Biochemist: A protein surface that mixes greasy side chains with acids and amides poses a chemical problem: a binder must cover the former without stripping the latter of their hydrogen bonds. Here that surface belongs to an antibiotic biosynthesis monooxygenase from Pseudomonadota.

The target sequence is: MTHLIAIAATARAKANRSEELGAAFMALVAPSRAEPGSIVYELHRSTQDADLWMVYEVWASQEAFDAHLATAHLQAFLGRAPELVEGDIDIQPFVPLTRAP

The starting nanobody is: QVQLVESGGGLVQAGGSLRLSCAASGRTRSINTVGWFRQAPGKEREIVGAILTVSTIAYYADSVRGRVTISRDYAQNTVYLQMNSLKPEDTAVYYCAAARSLLTLEPLRPSDFDYWGQGTQVTVSS

Structural biologist: Every structure and binding verdict here comes from computation rather than experiment. Numbering runs sequentially along each chain, not by an antibody scheme.

Biochemist: Does T to R at position 56, in the binder's CDR2, gain or lose affinity?

Structural biologist: The starting design has no reliable placement on the target, so T56 has no assignable contacts. The prediction is neither gain nor loss. The variant's placement is also uncertain, and the start remains the running best.

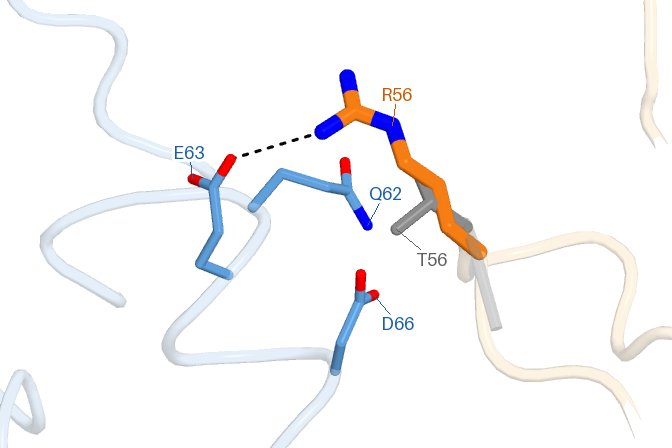
T to R at position 56, with the old side chain gray, the new one orange and target Q62, E63 and D66 blue. The close-ups each come from a single predicted structure, whose polar contacts are dashed; the description keeps to bonds found in a majority of the models.

Biochemist: Summarise the consequence of L to Y at position 52 with V to I at position 54, both in CDR2.

Structural biologist: Neither old residue has trustworthy contacts. Predicted binding is greatly enhanced, and this becomes the running best. Y52 rests against target L69 and hydrogen-bonds to Q75. I54 nestles among target F65, L69, I91 and P93, its backbone bonding to Q62. The larger side chains probably anchor the loop on this hydrophobic patch, though neither can be credited alone.

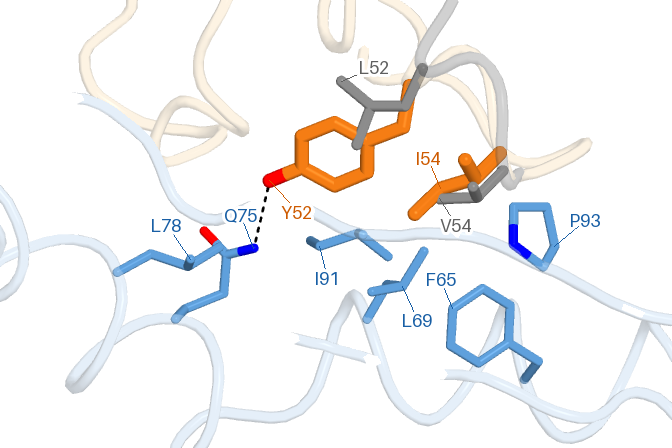
L to Y at position 52 and V to I at position 54, with target F65, L69, Q75, L78, I91 and P93.

Biochemist: Does binding rise after N to Q at position 32, in CDR1?

Structural biologist: N32 only grazes target I89. Yes, predicted binding rises, and the change is kept. Q32 hydrogen-bonds to the backbone of target I89, plausibly because the extra methylene extends the amide's reach. The gain comes despite binder R100 losing its salt bridge to target D88.

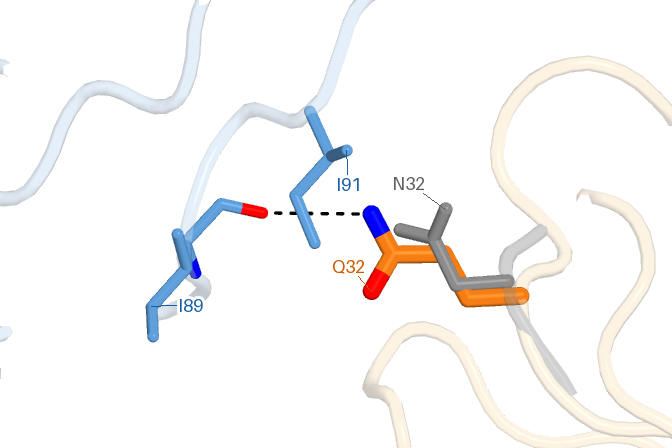
N to Q at position 32, with target I89 and I91.

Biochemist: Does binding survive Q to M at position 32 intact?

Structural biologist: Q32 holds that bond to target I89. Yes, modelled binding is intact, but about level, so Q32 stays. Methionine lies against target I91 instead, suggesting that nonpolar contact can compensate for the hydrogen bond.

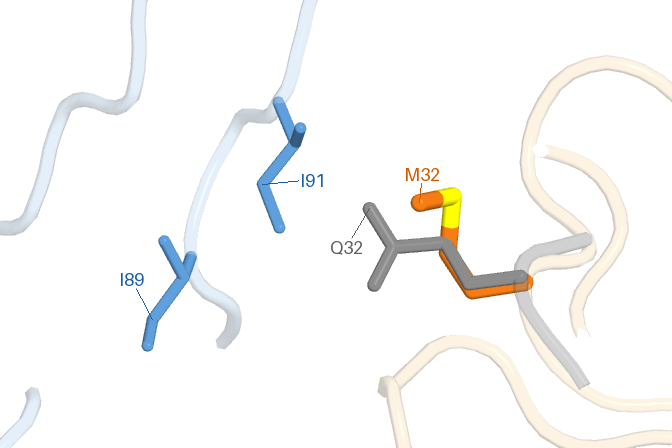
Q to M at position 32, with target I89 and I91.

Biochemist: Characterise the effect of Y to V at position 52 with L to W at position 102, in CDR3.

Structural biologist: Y52 engages target L69 and Q75, while L102 sits against target L78 and I91. The prediction is strongly unfavourable, and neither change is kept. V52 scarcely reaches target L69. W102 spreads across target F65, L69, L74, L78 and I91, and binder R29 and R100 gain contacts. However, I54 leaves target L69 and L105 loses its backbone bond to target Q75. The missing tyrosine, crowding by tryptophan or both may be responsible.

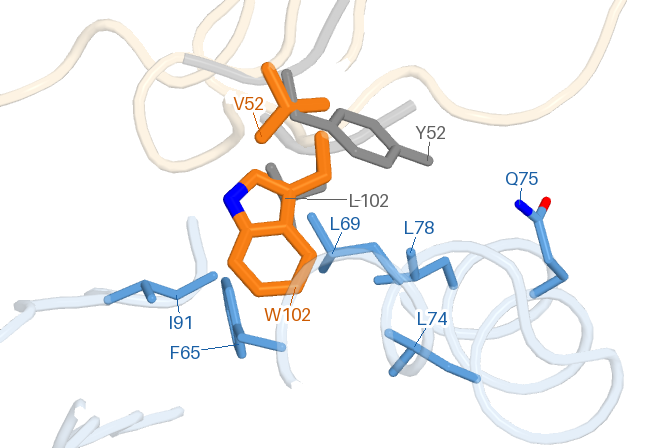
Y to V at position 52 and L to W at position 102, with target F65, L69, L74, Q75, L78 and I91.

Biochemist: Before I order S to M at position 55 with S to K at position 101, does the pair hurt binding?

Structural biologist: S55 in CDR2 hydrogen-bonds to target D66, and S101 in CDR3 to target D88. Yes, predicted binding suffers badly, so both serines stay. The variant cannot be placed reliably. Small hydroxyls may fit beside these carboxylates where long side chains cannot, even a positively charged one.

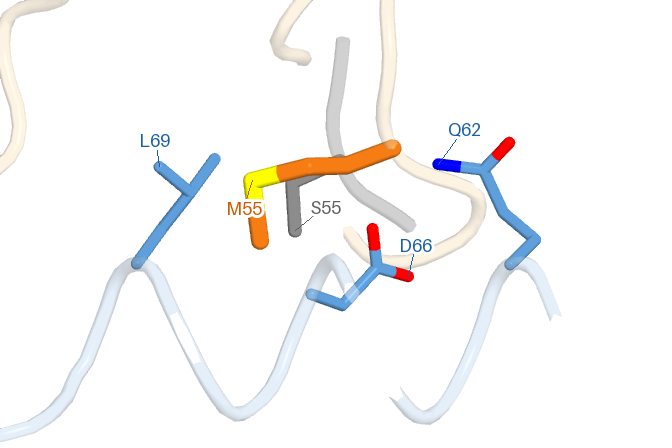
S to M at position 55, with target Q62, D66 and L69.

Biochemist: Does L to E at position 105, in CDR3, gain or lose affinity against the running best?

Structural biologist: L105 leans on target Q75 and bonds to it through its backbone. The variant loses predicted affinity and is dropped. E105 finds no steady partner, and binder S101 loses its bond to target D88. Leucine's packing probably helps hold the loop in place.

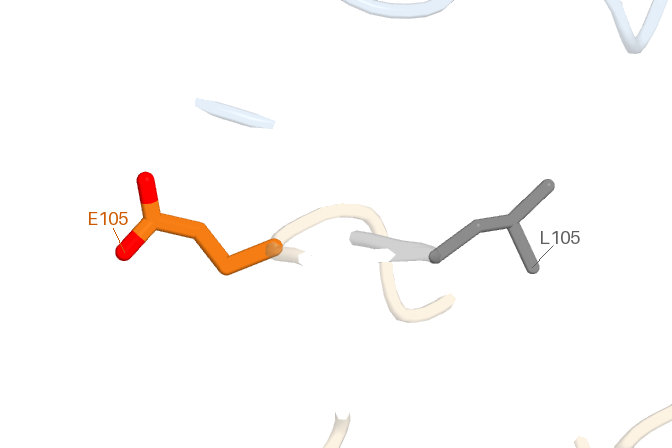
L to E at position 105, with the old binder laid onto the new pose and no target residue close enough to draw.

Biochemist: Sum up what L to F at position 102 does to binding.

Structural biologist: L102 contacts target L78 and I91. Computed binding is reduced, so leucine stays. F102 meets the same pair, but binder Q32 loses its bond to the target I89 backbone. An aromatic ring may be too bulky to sit here without disturbing neighbouring contacts.

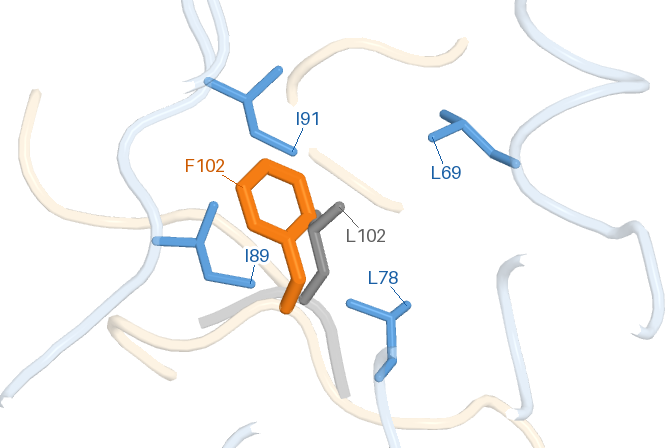
L to F at position 102, with target L69, L78, I89 and I91.

Biochemist: Does binding rise after L to S at position 102 with T to L at position 104?

Structural biologist: Both old CDR3 residues touch target L78, and L102 also meets target I91. No, predicted binding falls steeply, and the pair is discarded. The binder shifts: S102 bonds to target D88 and the I89 backbone, while L104 touches target I91 and makes a backbone bond to D88. Other contacts form too, but Y52 loses both its partners and Q32 trades target I89 for D90. The new arrangement apparently cannot replace the old anchors.

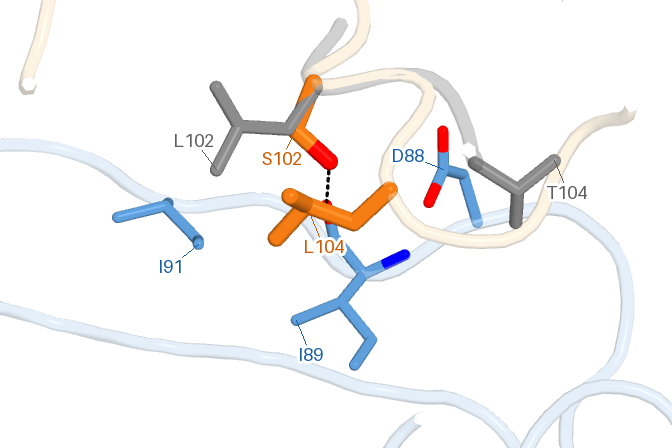
L to S at position 102 and T to L at position 104, with the old binder laid onto the new pose beside target D88, I89 and I91.

Biochemist: Does binding survive Y to L at position 52 with L to G at position 103?

Structural biologist: Y52 engages target L69 and Q75, whereas L103 in CDR3 just brushes target L78. No, modelled binding weakens greatly, and the running best stands. L52 hardly meets target L69 and has no hydroxyl for Q75, while G103 remains marginal. Binder R100 regains its salt bridge and L105 reaches target A70. Losing tyrosine probably outweighs those gains, though glycine may also loosen CDR3.

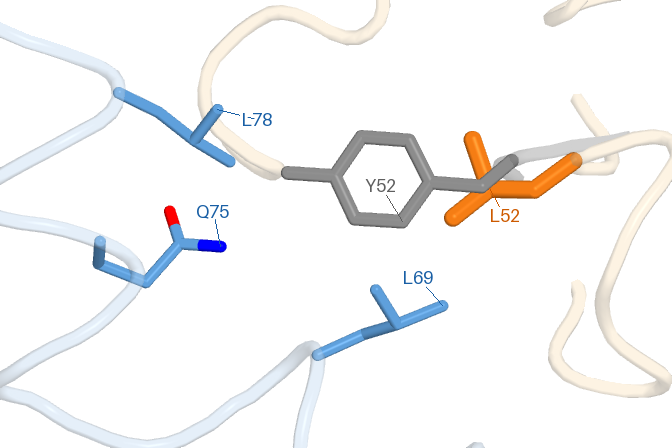
Y to L at position 52, with target L69, Q75 and L78.

Biochemist: How would you characterise S to F at position 55 with R to W at position 100?

Structural biologist: S55 bonds to target D66, and R100 in CDR3 only skims target D88. The pair is very unfavourable for predicted binding and is rejected. No dependable placement emerges. Replacing a hydroxyl with a bulky ring beside an acid is a plausible cause, but tryptophan may contribute.

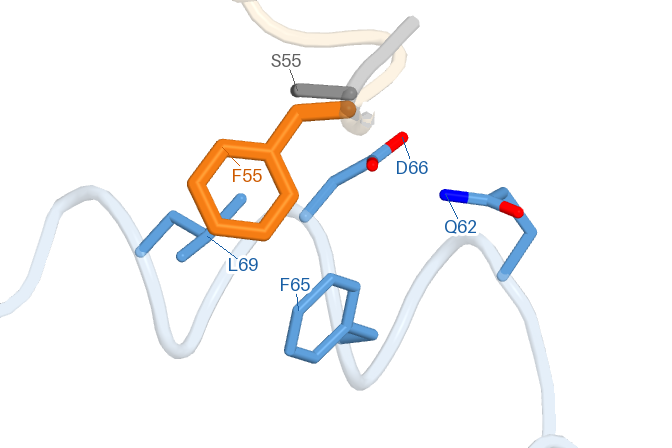
S to F at position 55, with the variant laid onto the earlier design's pose beside target Q62, F65, D66 and L69.

Biochemist: Before I to H at position 57 goes on the order sheet, does it hurt binding?

Structural biologist: I57, in CDR2, lies against target D66. No, the prediction is essentially neutral, and the running best is unchanged. Histidine makes the same contact, suggesting that this spot does not require a hydrophobic side chain.

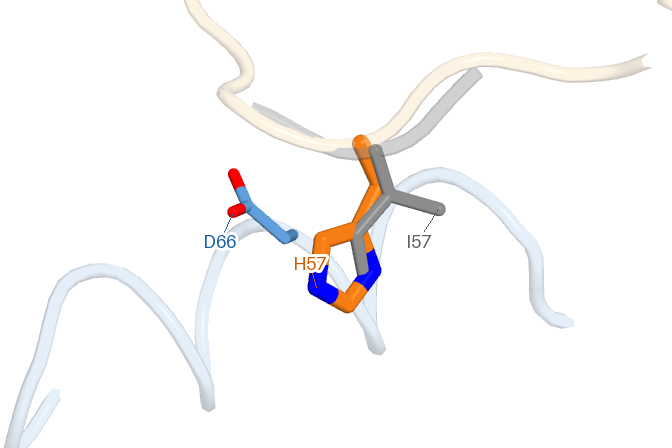
I to H at position 57, with target D66.

Biochemist: Is affinity gained or lost with I to T at position 57 plus T to R at position 104?

Structural biologist: I57 touches target D66, and T104 target L78. The design gains predicted affinity, and both changes carry forward. T57 keeps the contact with target D66, while R104 spans target L78 and G79. Arginine's longer reach may help, as may a more polar neighbour for the acid, but this trial cannot separate them.

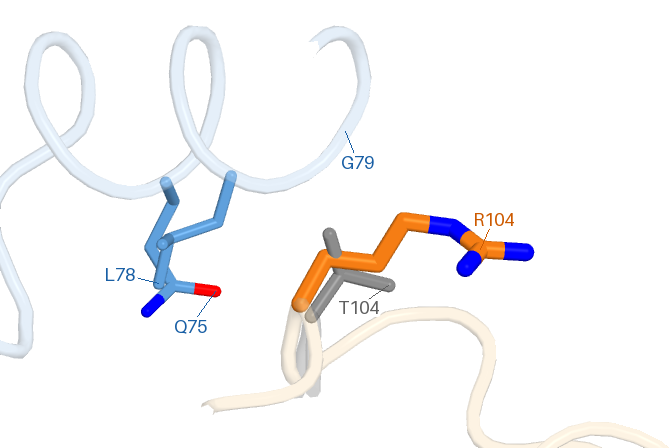
T to R at position 104, with target Q75, L78 and G79.

Biochemist: Summarise the consequence of L to I at position 103.

Structural biologist: L103 makes only glancing contact with target L78. Computed binding is essentially unaltered, so leucine stays. Isoleucine is just as peripheral, and its similar chemistry probably gives the target little to distinguish.

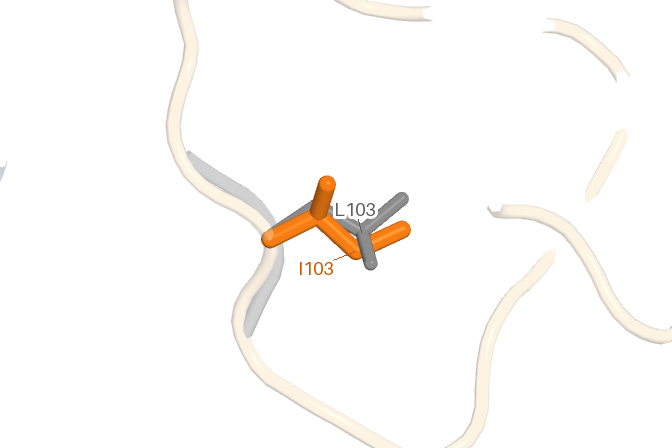
L to I at position 103, with no target residue close enough to draw.

Biochemist: Determine whether binding rises after T to N at position 57 with L to S at position 103.

Structural biologist: T57 rests on target D66, and L103 grazes target L78. No, predicted binding falls sharply, and neither change is kept. N57 scarcely reaches target D66, while S103 still grazes target L78. These small contact differences do not explain so large a loss.

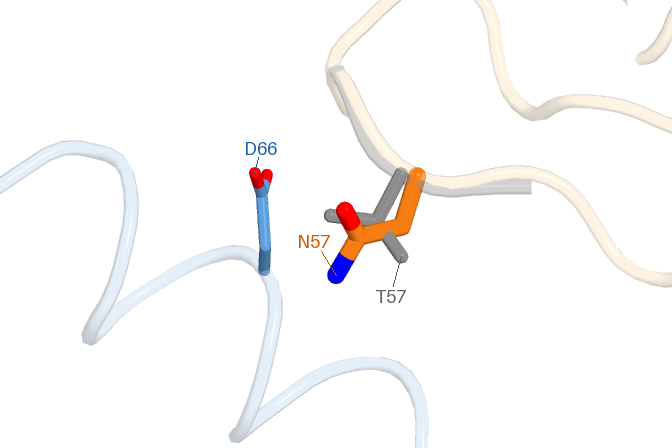
T to N at position 57, with target D66.

Biochemist: Does binding come through Y to F at position 52 with L to K at position 105 intact?

Structural biologist: Both old residues hydrogen-bond to target Q75, and Y52 also covers target L69. No, modelled binding weakens severely, so the pair is dropped. F52 only brushes target L69, K105 has no stable contact, and R104 trades target G79 for Q75. Losing both bonds to that glutamine is a likely cause, though the tyrosine hydroxyl's share is not isolated.

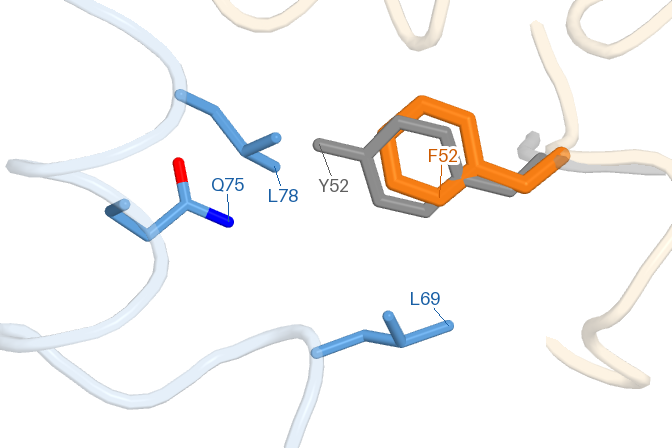
Y to F at position 52, with target L69, Q75 and L78.

Biochemist: Which design is best overall?

Structural biologist: The one carrying Q32, Y52, I54, T57 and R104. Its predicted binding is far better than the start's, and its interface is modelled with confidence.

Its sequence is: QVQLVESGGGLVQAGGSLRLSCAASGRTRSIQTVGWFRQAPGKEREIVGAIYTISTTAYYADSVRGRVTISRDYAQNTVYLQMNSLKPEDTAVYYCAAARSLLRLEPLRPSDFDYWGQGTQVTVSS

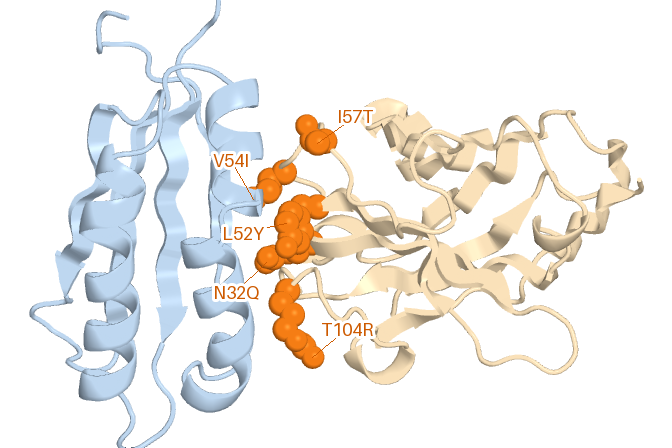
The final complex, with the target pale blue, the binder pale orange and side chains that differ from the start as orange spheres.

Biochemist: What does this target want from a binder?

Structural biologist: The predictions favour a fitted hydrophobic centre, with aliphatic I54 and L102 covering target F65, L69, L78 and I91. Y52 supplies a ring for target L69 and a hydroxyl for Q75, which binder L105 also holds.

Around that centre, they favour small hydroxyls facing the acids: S55 and T56 at target D66, and S101 at target D88. Position 32 takes glutamine to reach the target backbone, or methionine about equally well. T57 and R104 are favoured as a pair.

They argue against phenylalanine at 102 and glutamate at 105. On evidence from paired changes only, they also discourage replacing Y52, enlarging the serines at 55 and 101, shrinking L102 or L103, or using tryptophan at 102 or lysine at 105. Extra contacts, even a salt bridge, bring no predicted benefit in the variants that give up the central anchors.